Fitting a helical minibinder to a Vescimonas thioesterase domain

How can a small protein grip a surface that is both greasy and charged? The target, a thioesterase domain-containing protein from Vescimonas, presents β-strands on which valine and isoleucine lie among arginines, with a loop alongside. A binder must cover the nonpolar side chains while accommodating polar groups that would otherwise face water. Nothing here was measured: every structure and outcome is a prediction.

The target sequence is MTQQEQIWQDVMELANRPGTFTHGLGLHVTGIGDGWAEGELTAGDGMLNPLGIVHGGVYAAMMDHVAGTAACSRGSTCRTVNYDLHYLAPAQPGLLRCRAESVRMGRQIVVMQVWVEDAQGVRCAEGCYTFRCKPAGHKG

The starting binder is DAEERFMEAIYLAIRFTNAADFSDSERLELLVYMFNFIEEPADEDPDNLTEESLRAALEEFKAR

Target residues are always labelled as such; all others are the binder's. In the starting model, Phe6, Met7, Ile10, Tyr11 and Ile14 of helix 1 lie against the target, and Glu3 pairs with target Arg132. Helix 2 contributes Leu28, Leu31 and Phe35, while Asn36 and Glu39 meet target Arg104. Each mutant is made from, and compared with, the best design so far, called the parent sequence.

1. What does Ile14Val + Leu31Met + Phe35Tyr do across the two helices? The mutant is a poorer predicted binder. Val14 still rests on target Asn82, and Tyr35 keeps the old ring's contacts while adding a hydrogen bond to target Thr130. Glu39 also gains one to the backbone of target Ile109. However, Met31 only grazes target Val111, where leucine packed. Looser packing may outweigh the new bonds.

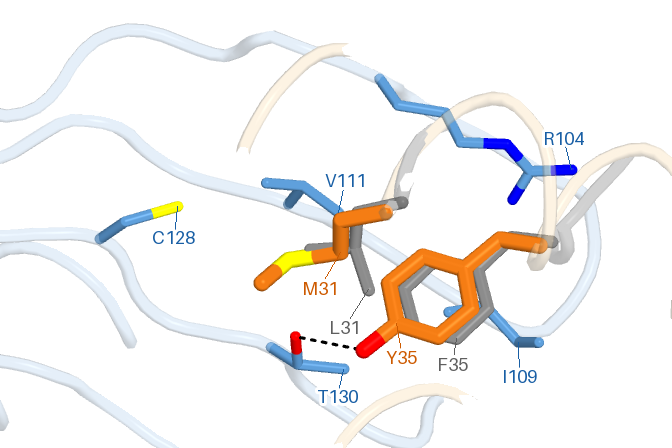
Phe35Tyr and Leu31Met near target Arg104, Ile109, Val111 and Thr130, with old side chains gray, new ones orange and target residues blue. Each close-up shows one of several predicted models, with close polar atoms joined by dashes; the text follows the consensus of the predictions, so the two can differ.

2. How does helix 2 take Asn36Trp + Glu39Leu? The pair is predicted to be highly deleterious, and no reliable complex emerges. Asn36 hydrogen-bonded to target Arg104, while Glu39 formed a salt bridge with it and bonded to the backbone of target Arg107 and Gln108. Neither new side chain can accept those hydrogen bonds, a likely reason for the loss.

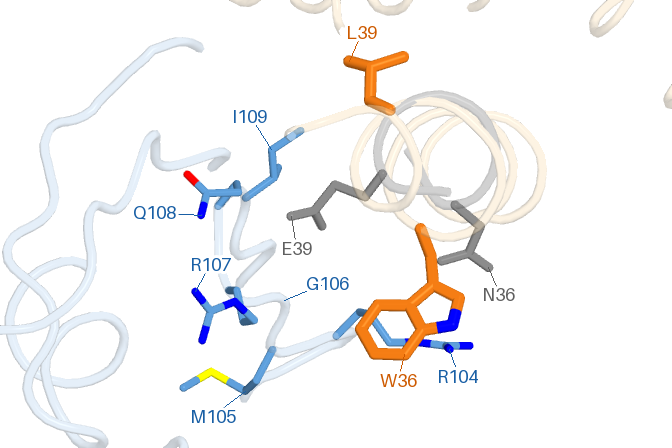
Glu39Leu and Asn36Trp beside target residues Arg104 through Ile109.

3. What follows from Glu3Arg + Leu28Tyr, one change in each helix? This is expected to hurt badly. Arg3 has no lasting contact where glutamate paired with target Arg132, and Tyr28 lies on target Cys128 instead of Val103 and Gln113. Met7 and Leu31 lose packing too, and Phe35 loses its backbone bond to target Arg104. Charge repulsion or the bulkier ring may have shifted the binder.

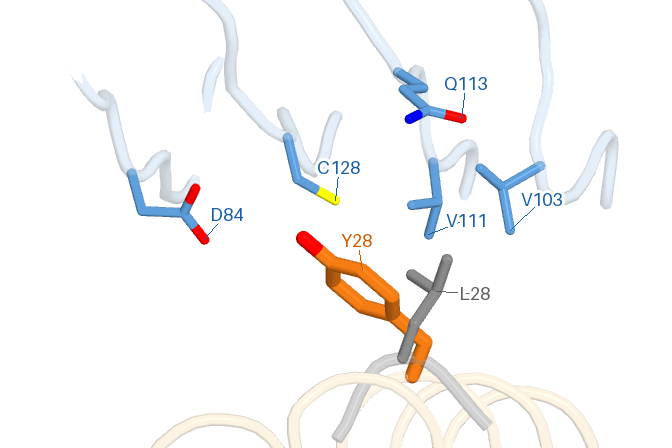
Leu28Tyr with target Val103, Val111, Gln113 and Cys128.

4. Where does Ile14Glu + Leu31Phe lead? It gives a far poorer predicted binder, with no dependable placement on the target. Ile14 packed on target Asn82 and Leu31 on target Val111. A partly buried carboxylate pays for shedding water, and a rigid ring may not fit a leucine's space; either could be responsible.

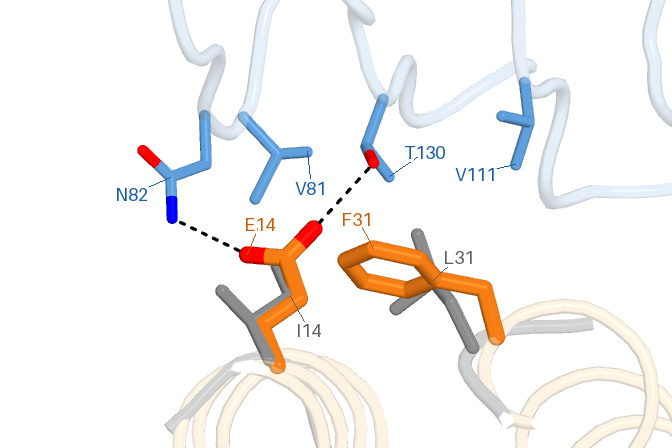
Ile14Glu and Leu31Phe near target Val81, Asn82, Val111 and Thr130.

5. How does Glu3Lys + Leu31Met compare? The combination is predicted to be harmful. Met31 this time packs on target Val111 as leucine did, whereas Lys3 gives up the salt bridge to target Arg132 and finds no stable partner. That points toward the charge reversal, though methionine appeared in mutant 1 as well and may share the cost.

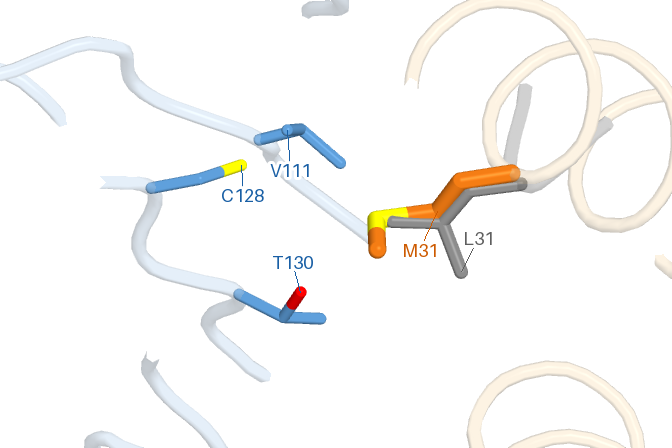
Leu31Met beside target Val111, Cys128 and Thr130.

6. What comes of Arg27Lys + Asn36Asp in helix 2? The mutant is a better predicted binder and becomes the parent sequence. Position 27 has no lasting target contact with either side chain. Asp36 turns asparagine's hydrogen bond with target Arg104 into a salt bridge, and Ile38 now packs on target Ile109. Adding charge in nearly the same shape is the plausible gain, although it was not tested alone. In this model Glu3 also reaches target Arg79, and Glu44 pairs with target Arg107.

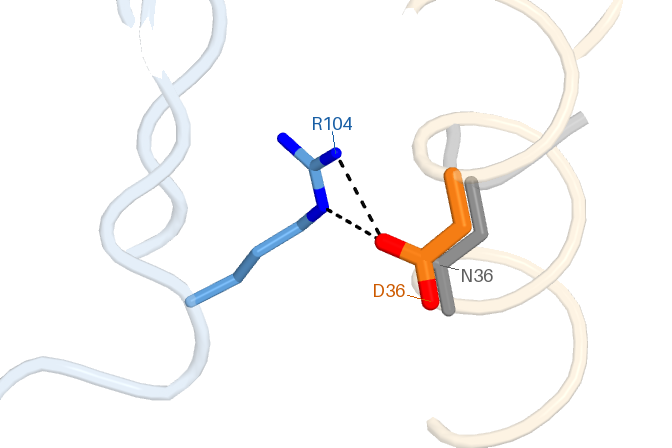
Asn36Asp and target Arg104.

7. What is the effect of Glu3Pro + Leu31Pro + Glu39Lys? The set is expected to hurt severely, leaving the binder's position uncertain. Glu3 loses the charge that matched target Arg79 and Arg132, and Lys39 brings a like charge toward target Arg104. Leu31 only brushed the target in this parent, but proline lacks a backbone NH and could disrupt helix 2.

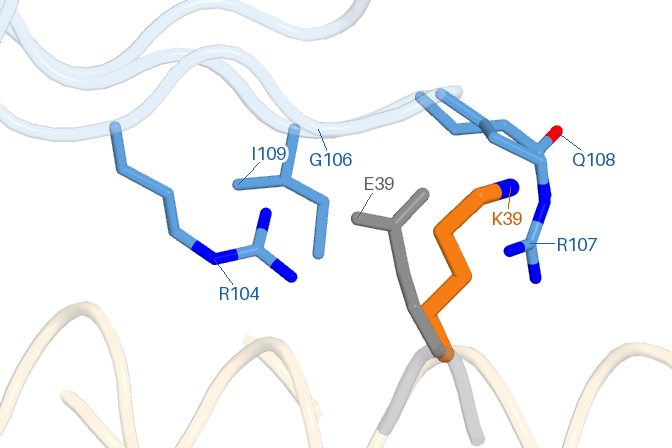
Glu39Lys, overlaid on the parent's pose, with target Arg104, Arg107, Gln108 and Ile109.

8. How does Glu3Arg + Leu28Gln + Asp36Gln fare? Predicted binding is much poorer, and no credible complex is found. The acids that paired with target Arg79, Arg132 and Arg104 are gone, and a polar amide replaces the leucine on target Val103. Both charge matching and nonpolar packing probably suffer.

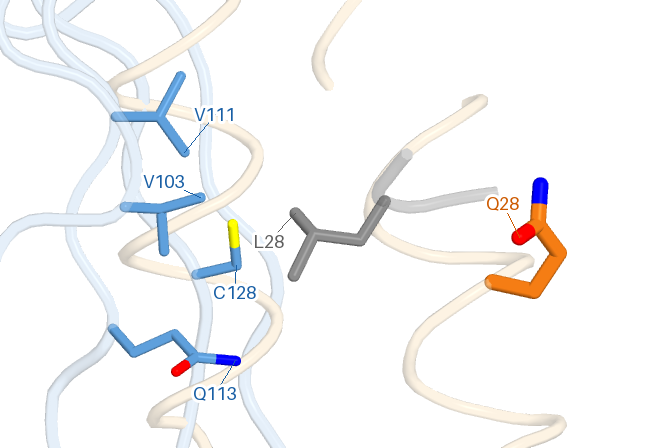
Leu28Gln, overlaid on the parent's pose, near target Val103, Val111, Gln113 and Cys128.

9. What happens with Ile38Leu + Glu39Phe + Glu44Tyr, in helix 2 and the following loop? Together they are predicted to be very harmful, with no settled binding arrangement. Leucine reshapes the side chain that lay on target Ile109. The rings remove the charges facing target Arg104 and Arg107, and Phe39 cannot copy glutamate's side-chain bonds to the target loop, which probably matters more.

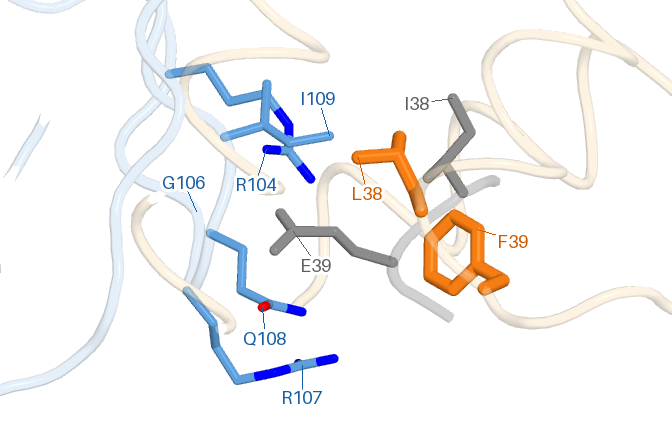
Glu39Phe and Ile38Leu, overlaid on the parent's pose, beside target Arg104, Arg107, Gln108 and Ile109.

10. What about Tyr11His + Lys62Leu, in helices 1 and 3? This mutant is a much poorer predicted binder. The smaller, more polar His11 no longer covers target Val81, and Glu39 loses its bond to the backbone of target Arg107. Position 62 stays clear of the target throughout. Lost tyrosine packing is the simplest explanation, though an effect of Leu62 on the fold is possible.

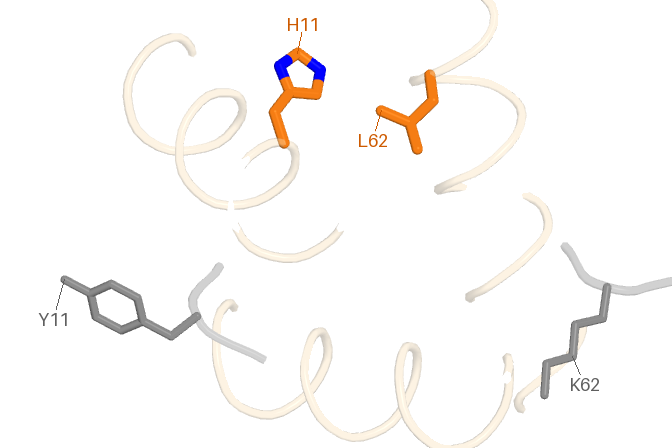
Tyr11His and Lys62Leu, with the old binder overlaid on the new pose and no target residue near enough to draw.

11. What does exchanging acids for amides in Glu3Gln + Glu39Gln do? It is predicted to be strongly deleterious, and the binder cannot be placed reliably. Glutamine keeps glutamate's size and can hydrogen-bond, but cannot form its salt bridges to target Arg79, Arg132 and Arg104. Charge itself therefore seems important at one or both positions.

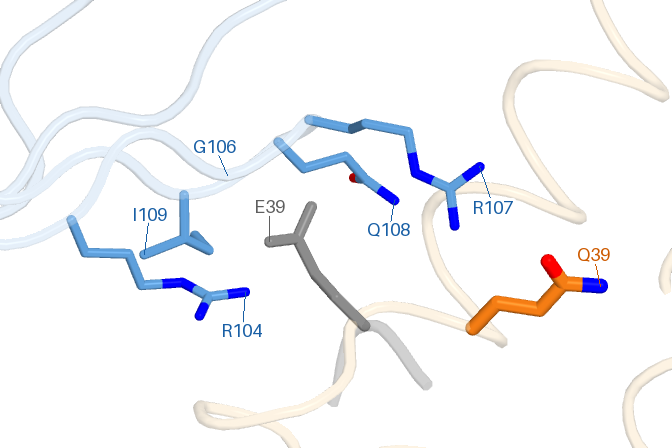
Glu39Gln with target Arg104, Gly106, Arg107, Gln108 and Ile109.

12. And what of Glu3Gln + Glu44Met? The pair is expected to hurt greatly, again without a trustworthy complex. Glu39 remains, but the acids facing target Arg79 and Arg132 at one end and target Arg107 at the other become neutral. Keeping Glu39 apparently cannot make up for both.

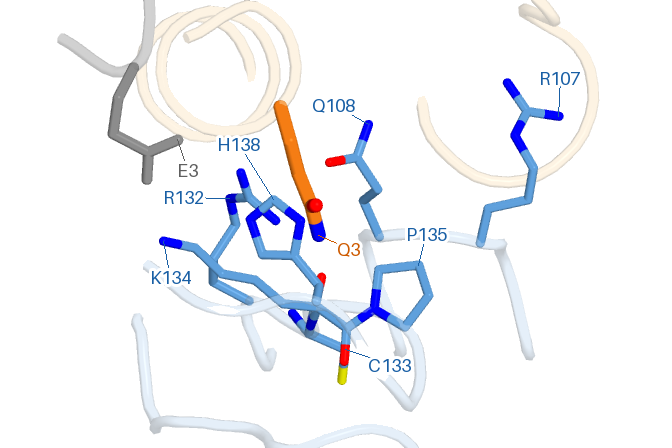
Glu3Gln, overlaid on the parent's pose, near target Arg107, Gln108, Arg132 and Lys134.

13. How does Glu26Arg + Glu29Lys + Pro46Val turn out, in helix 2 and the loop after it? The trio is predicted to be beneficial and is carried forward as the parent sequence. None of these positions holds a target contact before or after. Asp43 gains a salt bridge to target Arg107, and Glu3 now also reaches target Lys134. Val46 might let the loop settle differently, but the contacts do not establish a cause. The binder has become less negative, so the placement of its acids may matter more than net charge.

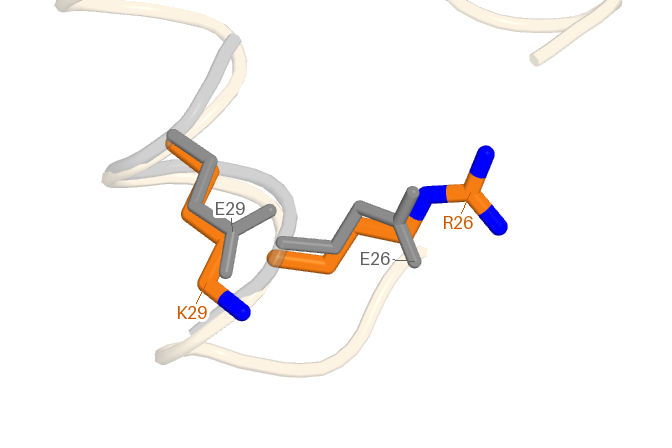
Glu26Arg and Glu29Lys, with no target residue near enough to draw.

14. What results from Glu3Lys + Asp36Arg + Asp43Glu? A far poorer predicted binder results, with no convincing placement. Lys3 replaces the partner of target Arg79, Arg132 and Lys134, and Arg36 replaces a partner of target Arg104, so attraction probably turns to repulsion. Glu43 keeps the charge that met target Arg107 but lengthens the side chain.

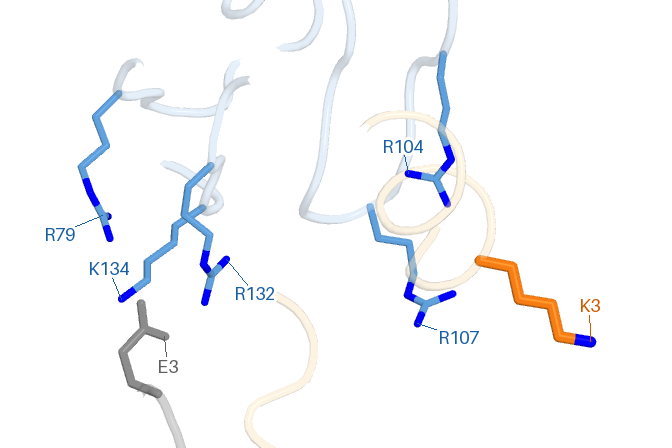
Glu3Lys, overlaid on the parent's pose, with target Arg79, Arg132 and Lys134.

15. How does helix 1 respond to Glu3Met + Phe6Leu? The changes are predicted to be very harmful. Met3 lies against target Arg132, but the salt bridges disappear. Leu6 only skims target Gln108 and Arg132 and leaves target Ile109, all of which phenylalanine covered; Glu39 also loses packing on target Gln108. Methionine's contact seems unable to offset the lost charge and ring.

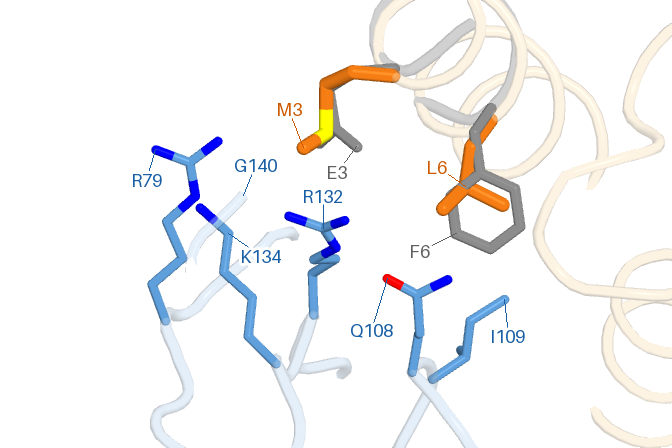
Glu3Met and Phe6Leu among target Arg79, Gln108, Ile109, Arg132 and Lys134.

16. What does Glu3Leu + Leu28Phe + Asp43Glu bring? It is expected to hurt considerably. Phe28 keeps target Val103 and adds target Cys128, but Leu3 scarcely reaches target Arg132, and Glu43 fails to hold target Arg107 despite its charge. Phe6, Ile38 and Glu39 each lose some packing. The missing salt bridges may outweigh the larger ring's contact, or the ring may itself displace the binder.

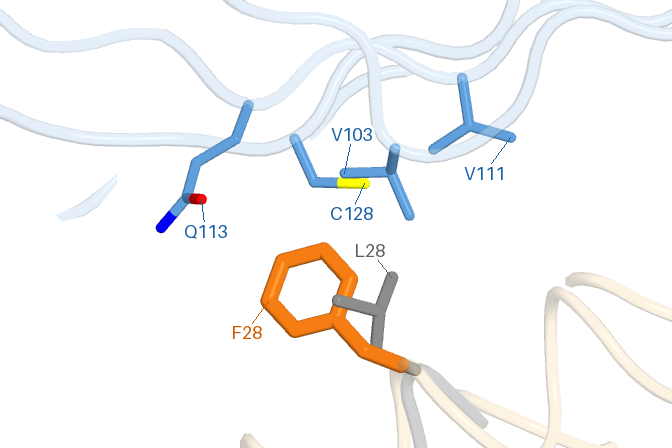
Leu28Phe beside target Val103, Val111, Gln113 and Cys128.

17. What happens when Ile10Val + Thr17Ala trims two side chains in helix 1? The mutant is a much poorer predicted binder, with no well-defined complex. Ile10 packed on target Ile109, while Thr17 had no lasting target contact. Valine may leave a gap, or alanine may alter the binder's own packing, but the contacts do not account for so large a loss.

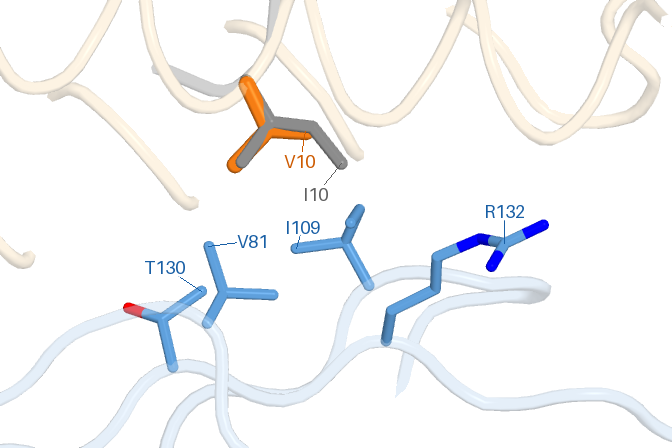
Ile10Val near target Val81, Ile109, Thr130 and Arg132.

The best design is mutant 13, which carries Glu26Arg + Arg27Lys + Glu29Lys + Asn36Asp + Pro46Val. It is a better predicted binder than the start, and its interface is modelled with confidence.

Its sequence is DAEERFMEAIYLAIRFTNAADFSDSRKLKLLVYMFDFIEEPADEDVDNLTEESLRAALEEFKAR

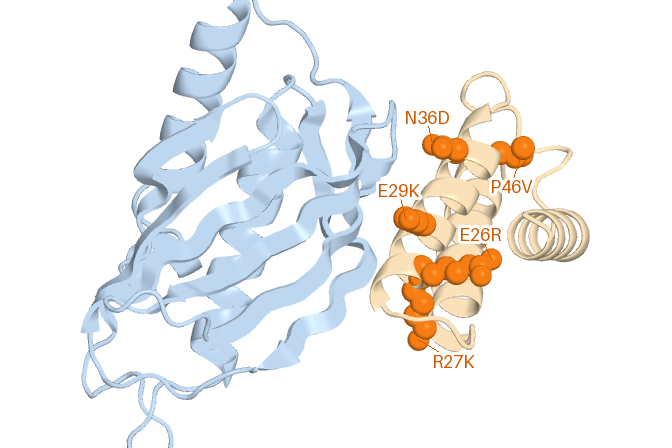
The whole final complex, with the target pale blue, the binder pale orange and side chains that differ from the start as orange spheres.

What does this target want? The predictions favor a nonpolar center flanked by well-placed acids. Glu3 faces target Arg79, Arg132 and Lys134; Asp36 and Glu39 share target Arg104, with Glu39 also bonding to the target loop's backbone; and Asp43 meets target Arg107. Between them, the favored design keeps Phe6, Ile10, Phe35 and Ile38 around target Ile109, Met7 and Tyr11 on target Val81, Ile14 on target Asn82, and Leu28 and Leu31 on target Val103 and Val111.

The predictions argue against neutral or positive side chains at positions 3 and 39, bulky or positive ones at 36, a longer acid at 43, rings at 28 and 31, and smaller side chains at 6, 10, 11 and 14. Added positive charge appears acceptable at 26 and 29, away from the target. Since every mutant combined changes, these preferences are inferences, best supported where a pattern recurs, as at Glu3 and Glu39.